Tuning a minibinder against a bacterial oxidoreductase domain

The target is a bacterial protein containing an oxidoreductase FAD/NAD(P)-binding domain, and the sequence used here may be just one domain of it. The binding site spans strands, a helical patch and nearby loops.

Target sequence: MTAGLPFLFVASGTGISPFHSFVKQYEGLDYQVLHGVRLAEESYEREEYESGRYIACTSQDEKGDFHGRVTDYLIANPVNSDTLCYLCGNCDMIHDVFDILEKQGVKSENILTEVYF

The binder has 72 residues and meets the site with two helices and the loop between them.

Starting binder: SEEFRRLRENARRFAAIYREVAAELGLPGEGRNRRRYRLFAIMLEILAEYGGRDDVTDEEVRRQFLERLAAQ

Structure prediction before any mutation:
Amino acid sequence: MTAGLPFLFVASGTGISPFHSFVKQYEGLDYQVLHGVRLAEESYEREEYESGRYIACTSQDEKGDFHGRVTDYLIANPVNSDTLCYLCGNCDMIHDVFDILEKQGVKSENILTEVYF
Amino acid sequence: SEEFRRLRENARRFAAIYREVAAELGLPGEGRNRRRYRLFAIMLEILAEYGGRDDVTDEEVRRQFLERLAAQ
Repeated sequence: MTAGLPFLFVASGTGISPFHSFVKQYEGLDYQVLHGVRLAEESYEREEYESGRYIACTSQDEKGDFHGRVTDYLIANPVNSDTLCYLCGNCDMIHDVFDILEKQGVKSENILTEVYF
Repeated sequence: SEEFRRLRENARRFAAIYREVAAELGLPGEGRNRRRYRLFAIMLEILAEYGGRDDVTDEEVRRQFLERLAAQ
């Protein structure tokens, strides 16, 4: 049995697309998706995730799963140091999340990032 | 499960191969890059298809990266 969360996917905007395809392949996989959007209606793929596996962090709306940015969520809900982390989205989000994950003990080799427009 | 344990091990393995392929192809590490984004997405495609297996060689994984990148 593996302790802690094995996979964390952090996305902003449309950077979530590669993560959606991956998690659908492995039903029952232990993962968490954090999706930073401005408004709750921007999280229209929400129902395609297993219950509890997708958190919409809405910075300009109180209707999401968590009011705030993905960084606020991660500070309140730290991951284990052995979690594999995938970040895809805007440059500022990636920079800030990367720093938070390293402070939580995640090695840089276990953090994969990709900037998109 | 054994599938999920293999998936986790292969996730690390395929990420390392992804970094090697990106470096070999001379893709920049900073800023936006459409080919690097595609390679990142391909990494997850390969992991989804092969990650639960224990019979895939590094050479085959590298071939899959290059073949899929060329197809786009």

Every structure and every effect on binding here comes from a computer model, not from measurement. Each round mutates the best design so far and is compared with it. Mutations always refer to the binder.

Problem: In the binder's second helix, Leu44 rests against target Pro18, Phe19, Phe22 and Tyr86, while Leu47 touches target Phe22 and hydrogen-bonds through its backbone to Tyr26. What do Leu44Tyr and Leu47Phe do?

Solution: The calculation strongly disfavors the pair. No reliable bound arrangement emerges, so there are no new contacts to read. Two added rings may crowd this aromatic patch.

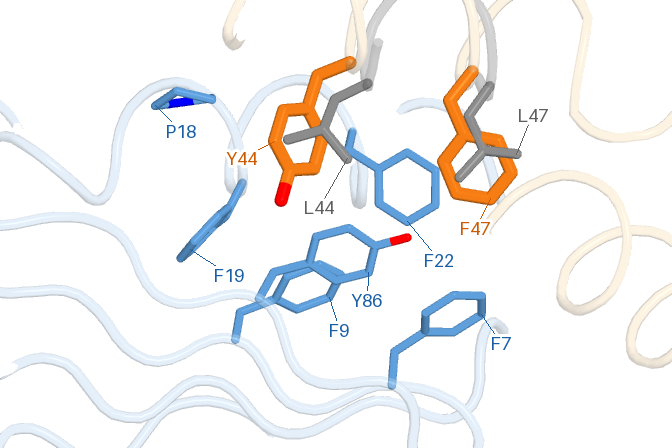
Leu44Tyr and Leu47Phe near target Pro18, Phe19, Phe22 and Tyr86, with old side chains gray, new ones orange and target residues blue. Each close-up shows one of several predicted models, with close polar atoms joined by dashes; some don't hold up in repeat predictions, and the text doesn't count them.

Problem: What about Leu47Tyr alone, replacing the leucine beside target Phe22?

Solution: The predicted loss is large. The tyrosine reaches target Phe7 and Phe22, but binder Leu7 loses both. The bigger ring probably displaces its neighbor.

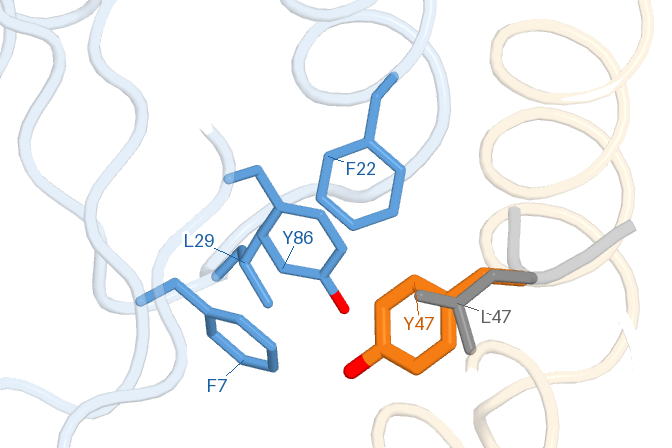
Leu47Tyr with target Phe7, Phe22, Leu29 and Tyr86.

Problem: How does Leu47Gln, at the same Phe22 contact, fare with Asn33Asp, at a loop residue that grazes target Glu114?

Solution: A weaker binder is expected. Binder Gln47 still meets target Phe22, but binder Leu7 loses it, and Asp33 has no lasting contact. An amide may suit the oily patch poorly, or Asp33 may be repelled by target Glu114.

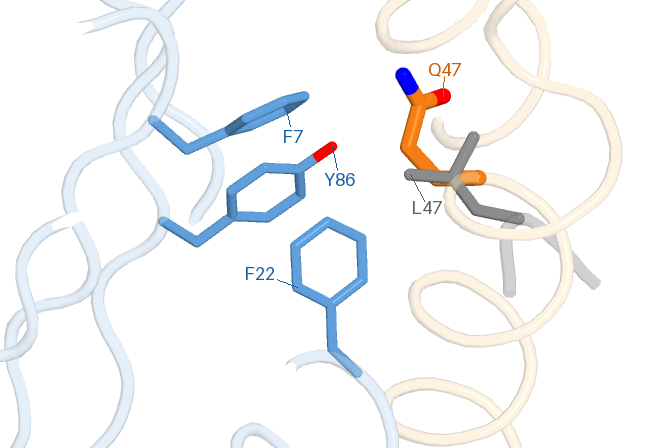
Leu47Gln with target Phe7, Phe22 and Tyr86.

Problem: Tyr18, in the binder's first helix, touches target Leu112, and Met43, in the second, touches target Tyr86 and Leu112. What follows from Tyr18Phe and Met43Tyr?

Solution: Together they are predicted to strengthen binding, and both are carried forward. Both rings lie against target Leu112, and binder Tyr43 adds a hydrogen bond to target Tyr86. That mix of packing and polar bonding plausibly helps, though the credit cannot be divided.

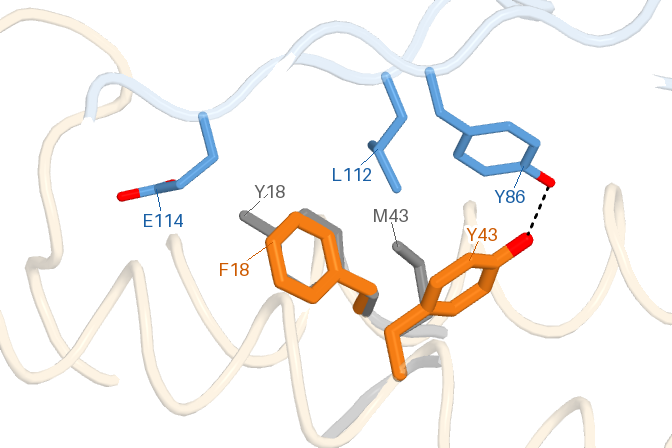
Met43Tyr and Tyr18Phe with target Tyr86, Leu112 and Glu114.

Problem: Binder Phe18 sits on target Leu112, and loop residue Gly31 skims target Val115. What happens with Phe18Tyr and Gly31Arg?

Solution: The pair is predicted to be harmful. Binder Tyr18 keeps its contact, Arg31 finds no stable partner, and Arg12 loses a hydrogen bond to target Asn110. Either mutation could be responsible.

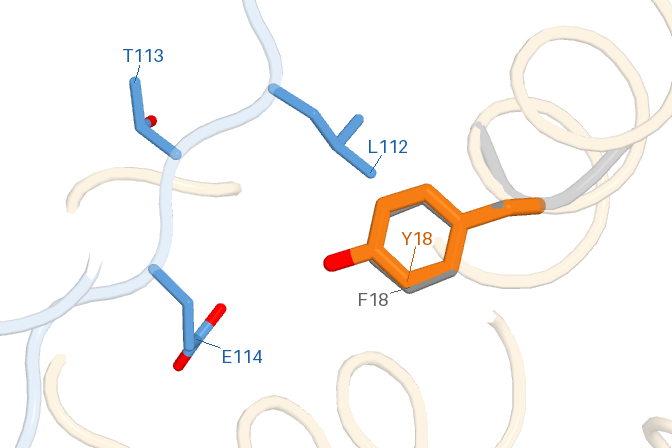
Phe18Tyr with target Leu112, Thr113 and Glu114.

Problem: In the second helix, binder Tyr37 contacts target Pro18, Cys88, Glu114 and Tyr116, and binder Phe40 contacts target Phe19, Cys88, Leu112 and Glu114. What do Tyr37Leu and Phe40Gly do?

Solution: Predicted binding weakens sharply. The leucine only brushes target Val115, and the glycine holds nothing. Removing both rings likely hollows out the interface, and glycine may also loosen the helix.

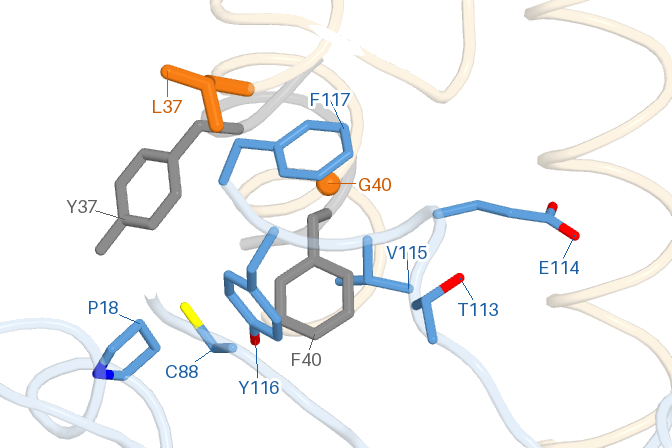
Tyr37Leu and Phe40Gly with target Pro18, Cys88, Glu114 and Val115.

Problem: Binder Arg12 leans on target Leu84 and hydrogen-bonds to Asn110. How does Arg12Thr fare with Tyr37Met, at the ring touching target Pro18 and Cys88?

Solution: The calculation disfavors them. The threonine hardly reaches the arginine's partners. The methionine keeps target Glu114 and Tyr116 but misses Pro18 and Cys88. Both replacements seem to cover too little surface.

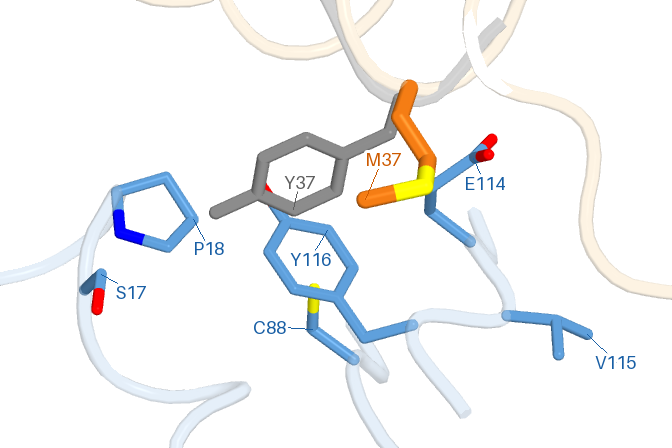
Tyr37Met with target Pro18, Cys88, Glu114 and Tyr116.

Problem: Binder Arg36 forms a salt bridge with target Glu114 and a hydrogen bond to the Thr113 backbone. What comes of Arg36Thr with Tyr37Arg, replacing the neighboring ring that also contacts Glu114?

Solution: This is a predicted loss. Binder Thr36 makes neither bond, and Arg37, like the methionine, misses target Pro18 and Cys88. Moving the positive charge one position along apparently replaces neither the salt bridge nor the ring.

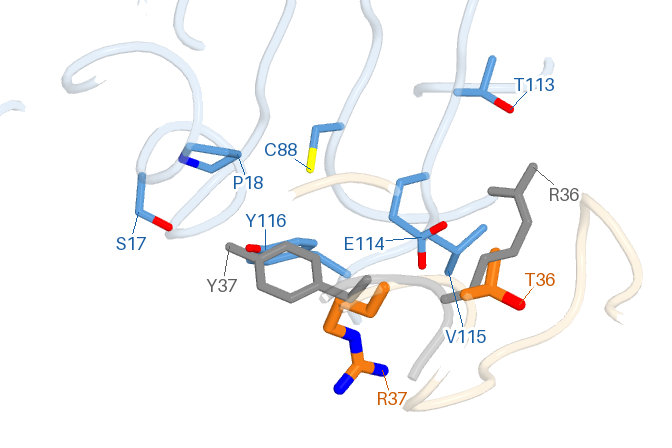
Tyr37Arg and Arg36Thr with target Pro18, Cys88, Thr113 and Glu114.

Problem: In the first helix, binder Leu7 nestles against target Phe7, Phe22 and Tyr26, while binder Arg8 touches target Leu84 and hydrogen-bonds to the Asp82 backbone. What do Leu7Phe and Arg8Asp do?

Solution: A much weaker binder is expected. The new phenylalanine keeps the leucine's partners and adds target Leu29, but the aspartate loses the arginine's contacts. It may be too short and too negative near target Asp82, though crowding by the ring is also possible.

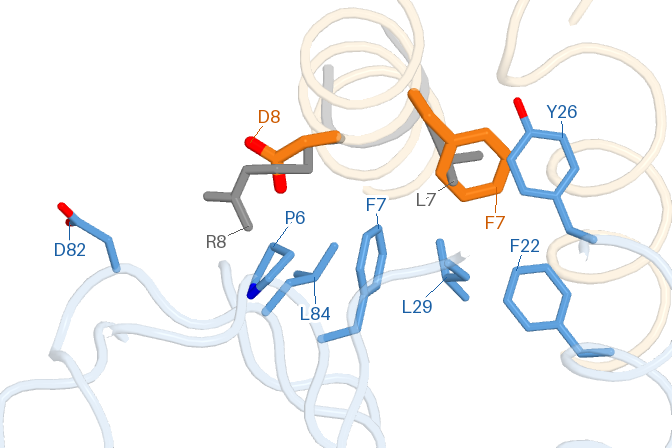
Leu7Phe and Arg8Asp with target Phe7, Phe22, Asp82 and Leu84.

Problem: Near the binder's N-terminus, Phe4 lies against target Gly28 and Leu29. What does Phe4Tyr change?

Solution: It is predicted to be harmless but no real gain, so Phe4 stays. The ring shifts to target Gly4, Phe7 and Asp30 and hydrogen-bonds to the Leu5 backbone, while binder Leu47 and Ala48 lose backbone bonds to target Tyr26. These changes may cancel.

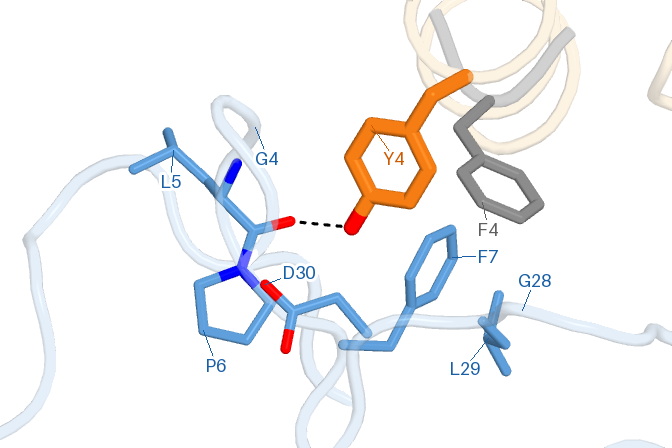
Phe4Tyr with target Gly4, Leu5, Phe7, Gly28, Leu29 and Asp30.

Problem: Binder Phe18 touches only target Leu112. What is the effect of Phe18Leu?

Solution: It is predicted to weaken binding. The leucine still meets target Leu112, but binder Arg36 loses its bond to the target Thr113 backbone. The ring may support nearby side chains better than a leucine can.

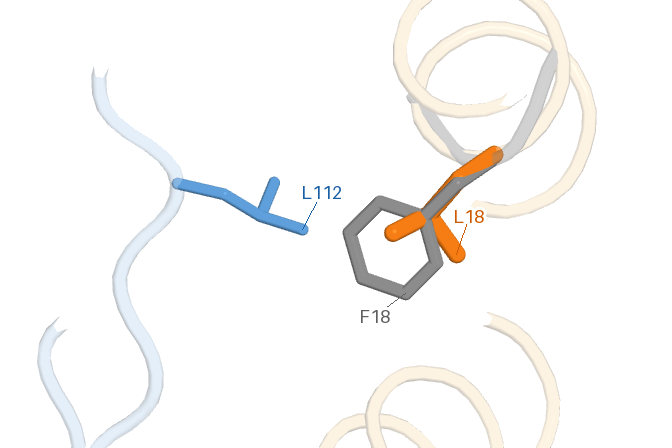
Phe18Leu with target Leu112.

Problem: Binder Ala41 has no consistent target contact, while Leu44 sits on target Pro18, Phe19 and Phe22. How do Ala41Leu and Leu44Glu fare?

Solution: The pair is strongly disfavored by the calculation. Binder Leu41 reaches target Pro18, but Tyr37 loses it, and Glu44 only skims the patch. Placing a charge among nonpolar side chains is probably costly.

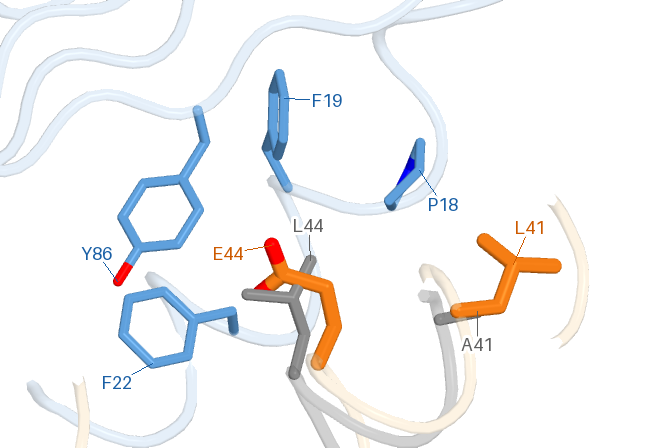
Leu44Glu and Ala41Leu with target Pro18, Phe19, Phe22 and Tyr86.

Problem: Binder Arg8 contacts target Asp82 and Leu84, and binder Phe40 contacts target Phe19, Cys88, Leu112 and Glu114. What about Arg8Gln with Phe40Tyr?

Solution: Expect a weaker binder. The glutamine moves to target Pro6 and Phe7, giving up the Asp82 bond, and the tyrosine trades target Cys88 for Thr113. The lost bond or an awkwardly placed hydroxyl could explain it.

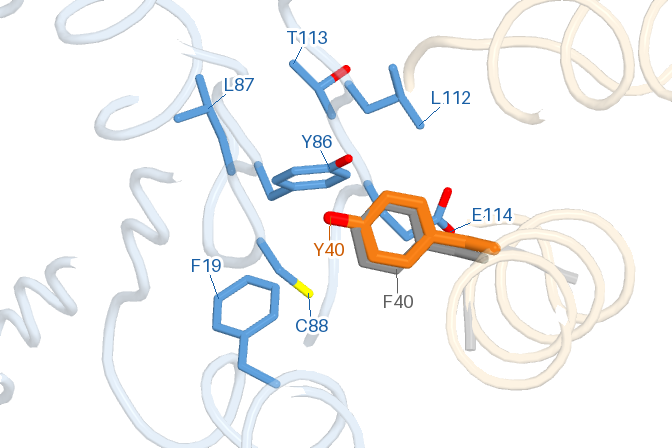
Phe40Tyr with target Phe19, Cys88, Leu112, Thr113 and Glu114.

Problem: What happens with Arg8Tyr, at the residue beside target Asp82 and Leu84, plus Gly31Val, at the glycine skimming target Val115?

Solution: The calculation favors the pair, which becomes the best design so far. Binder Tyr8 keeps target Leu84 and the Asp82 backbone bond, and adds Pro6. A ring with a hydroxyl seems suited to doing both jobs. Binder Val31 makes little contact, though it could shape the loop.

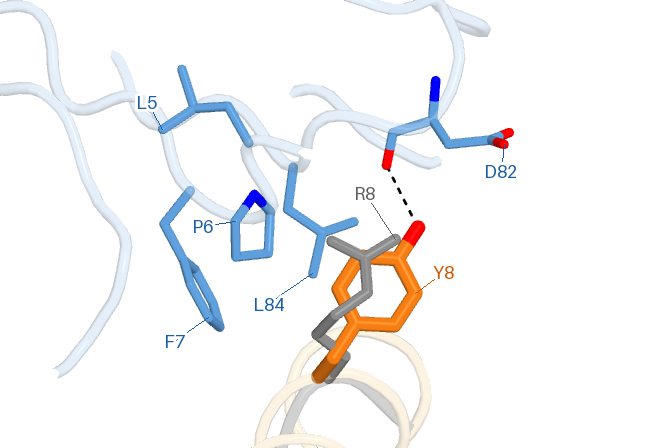
Arg8Tyr with target Pro6, Asp82 and Leu84.

Problem: Binder Tyr8 now touches target Pro6, Asp82 and Leu84. What does Tyr8Trp do?

Solution: The swap is predicted to be harmful. Tryptophan keeps target Leu84 and the Asp82 bond but exchanges Pro6 for Leu5, and binder Leu7 loses target Leu29. The wider ring may seat the helix less well.

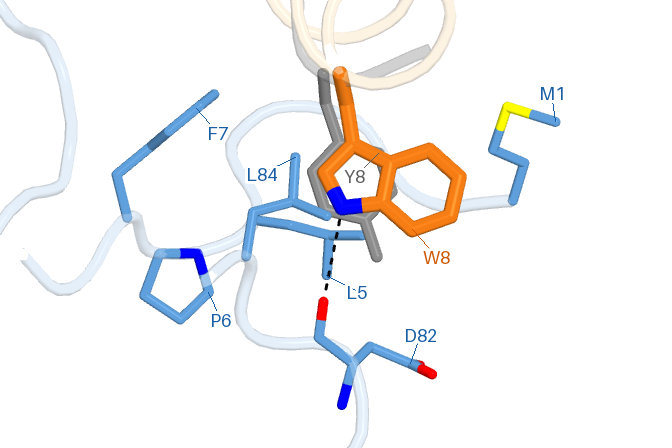
Tyr8Trp with target Leu5, Pro6, Asp82 and Leu84.

Problem: Ala15, in the binder's first helix, makes no regular contact with the target. What comes of Ala15Met?

Solution: This is a predicted gain, and it is kept. The methionine reaches target Tyr86, Asn110 and Leu112, although binder Arg12 loses its bonds to target Glu109 and Asn110. Filling a gap over the strands with a flexible, nonpolar chain apparently outweighs that.

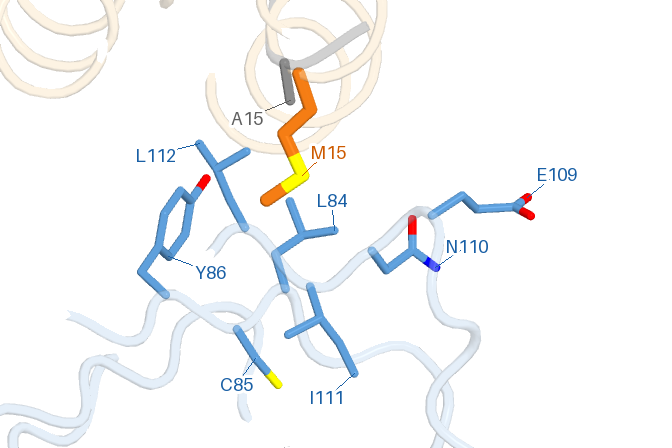
Ala15Met with target Tyr86, Asn110 and Leu112.

Problem: With Met15 in place, how does Tyr8Arg fare at the position contacting target Pro6, Asp82 and Leu84?

Solution: It is predicted to weaken binding greatly. Arginine keeps target Pro6 and the Asp82 bond but swaps Leu84 for Phe7, and binder Leu7 loses target Leu29. This isolates the tyrosine's contribution and suggests that its packing matters beyond the hydrogen bond.

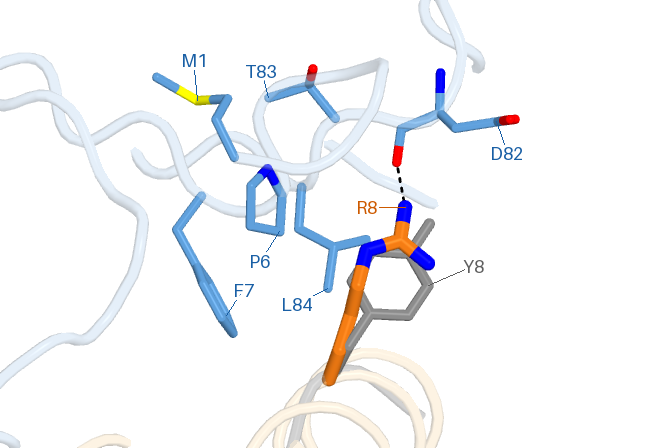
Tyr8Arg with target Pro6, Phe7, Asp82 and Leu84.

Problem: Binder Phe40 touches target Phe19, Cys88, Leu112 and Glu114, and binder Ala48 touches target Phe22. What follows from Phe40Ile and Ala48Lys?

Solution: The result is a predicted loss. The lysine adds target Gln25, but the isoleucine misses Phe19 and Cys88, and binder Arg36 loses its bond to target Thr113. Isoleucine may not fill the ring's space, though the lysine could share the blame.

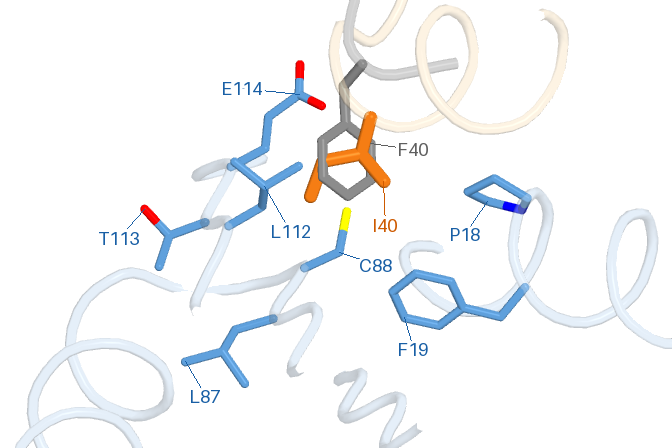
Phe40Ile with target Phe19, Cys88, Leu112, Thr113 and Glu114.

Problem: What if Phe40Ile, at that same ring, comes with Leu47Asn, at the leucine against target Phe22?

Solution: A far weaker binder is expected. The isoleucine touches target Cys88 this time but again misses Phe19, and binder Arg36 again loses target Thr113. The asparagine still meets target Phe22, so the contacts alone do not explain the steeper drop, but a small polar group may suit that ring poorly.

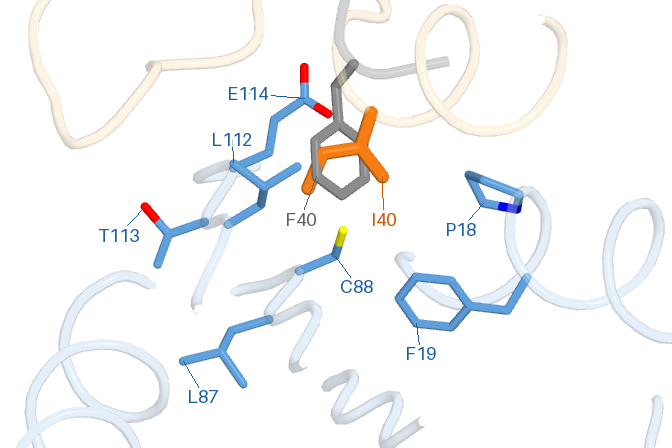
Phe40Ile with target Phe19, Cys88, Leu112, Thr113 and Glu114.

The best design overall carries Arg8Tyr, Ala15Met, Tyr18Phe, Gly31Val and Met43Tyr. Its modelled interface is confident, and it is predicted to bind far better than the starting design.

Final binder: SEEFRRLYENARRFMAIFREVAAELGLPGEVRNRRRYRLFAIYLEILAEYGGRDDVTDEEVRRQFLERLAAQ

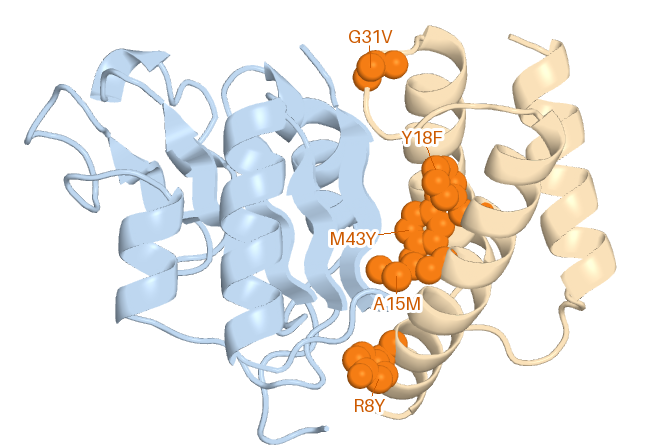
The whole final complex, with the target pale blue, the binder pale orange and side chains that differ from the start as orange spheres.

For this target, the predictions favor a close-fitting, largely nonpolar face edged with hydrogen bonds. On the binder's first helix, that means tyrosine at position 8 for target Pro6, Asp82 and Leu84, methionine at 15 for target Tyr86 and Leu112, and phenylalanine at 18 for Leu112. Position 4 accepts phenylalanine or tyrosine.

On the second helix, they favor arginine at 36 for target Glu114, tyrosine at 37 and phenylalanine at 40 to span target Pro18, Phe19 and Glu114, and tyrosine at 43 for target Tyr86. Leucines at binder positions 7, 44 and 47 suit the patch around target Phe22. Most of these preferences rest on paired mutations, so they are less certain than those at 8, 15 and 18.

The calculations argue against bulkier or polar residues at those leucines, against removing the rings at 18, 37 and 40, and against tryptophan or arginine in place of binder Tyr8. Added bulk is predicted to help where it fills a gap, as at position 15, and to hurt where it seems to displace a neighbor, as at 47.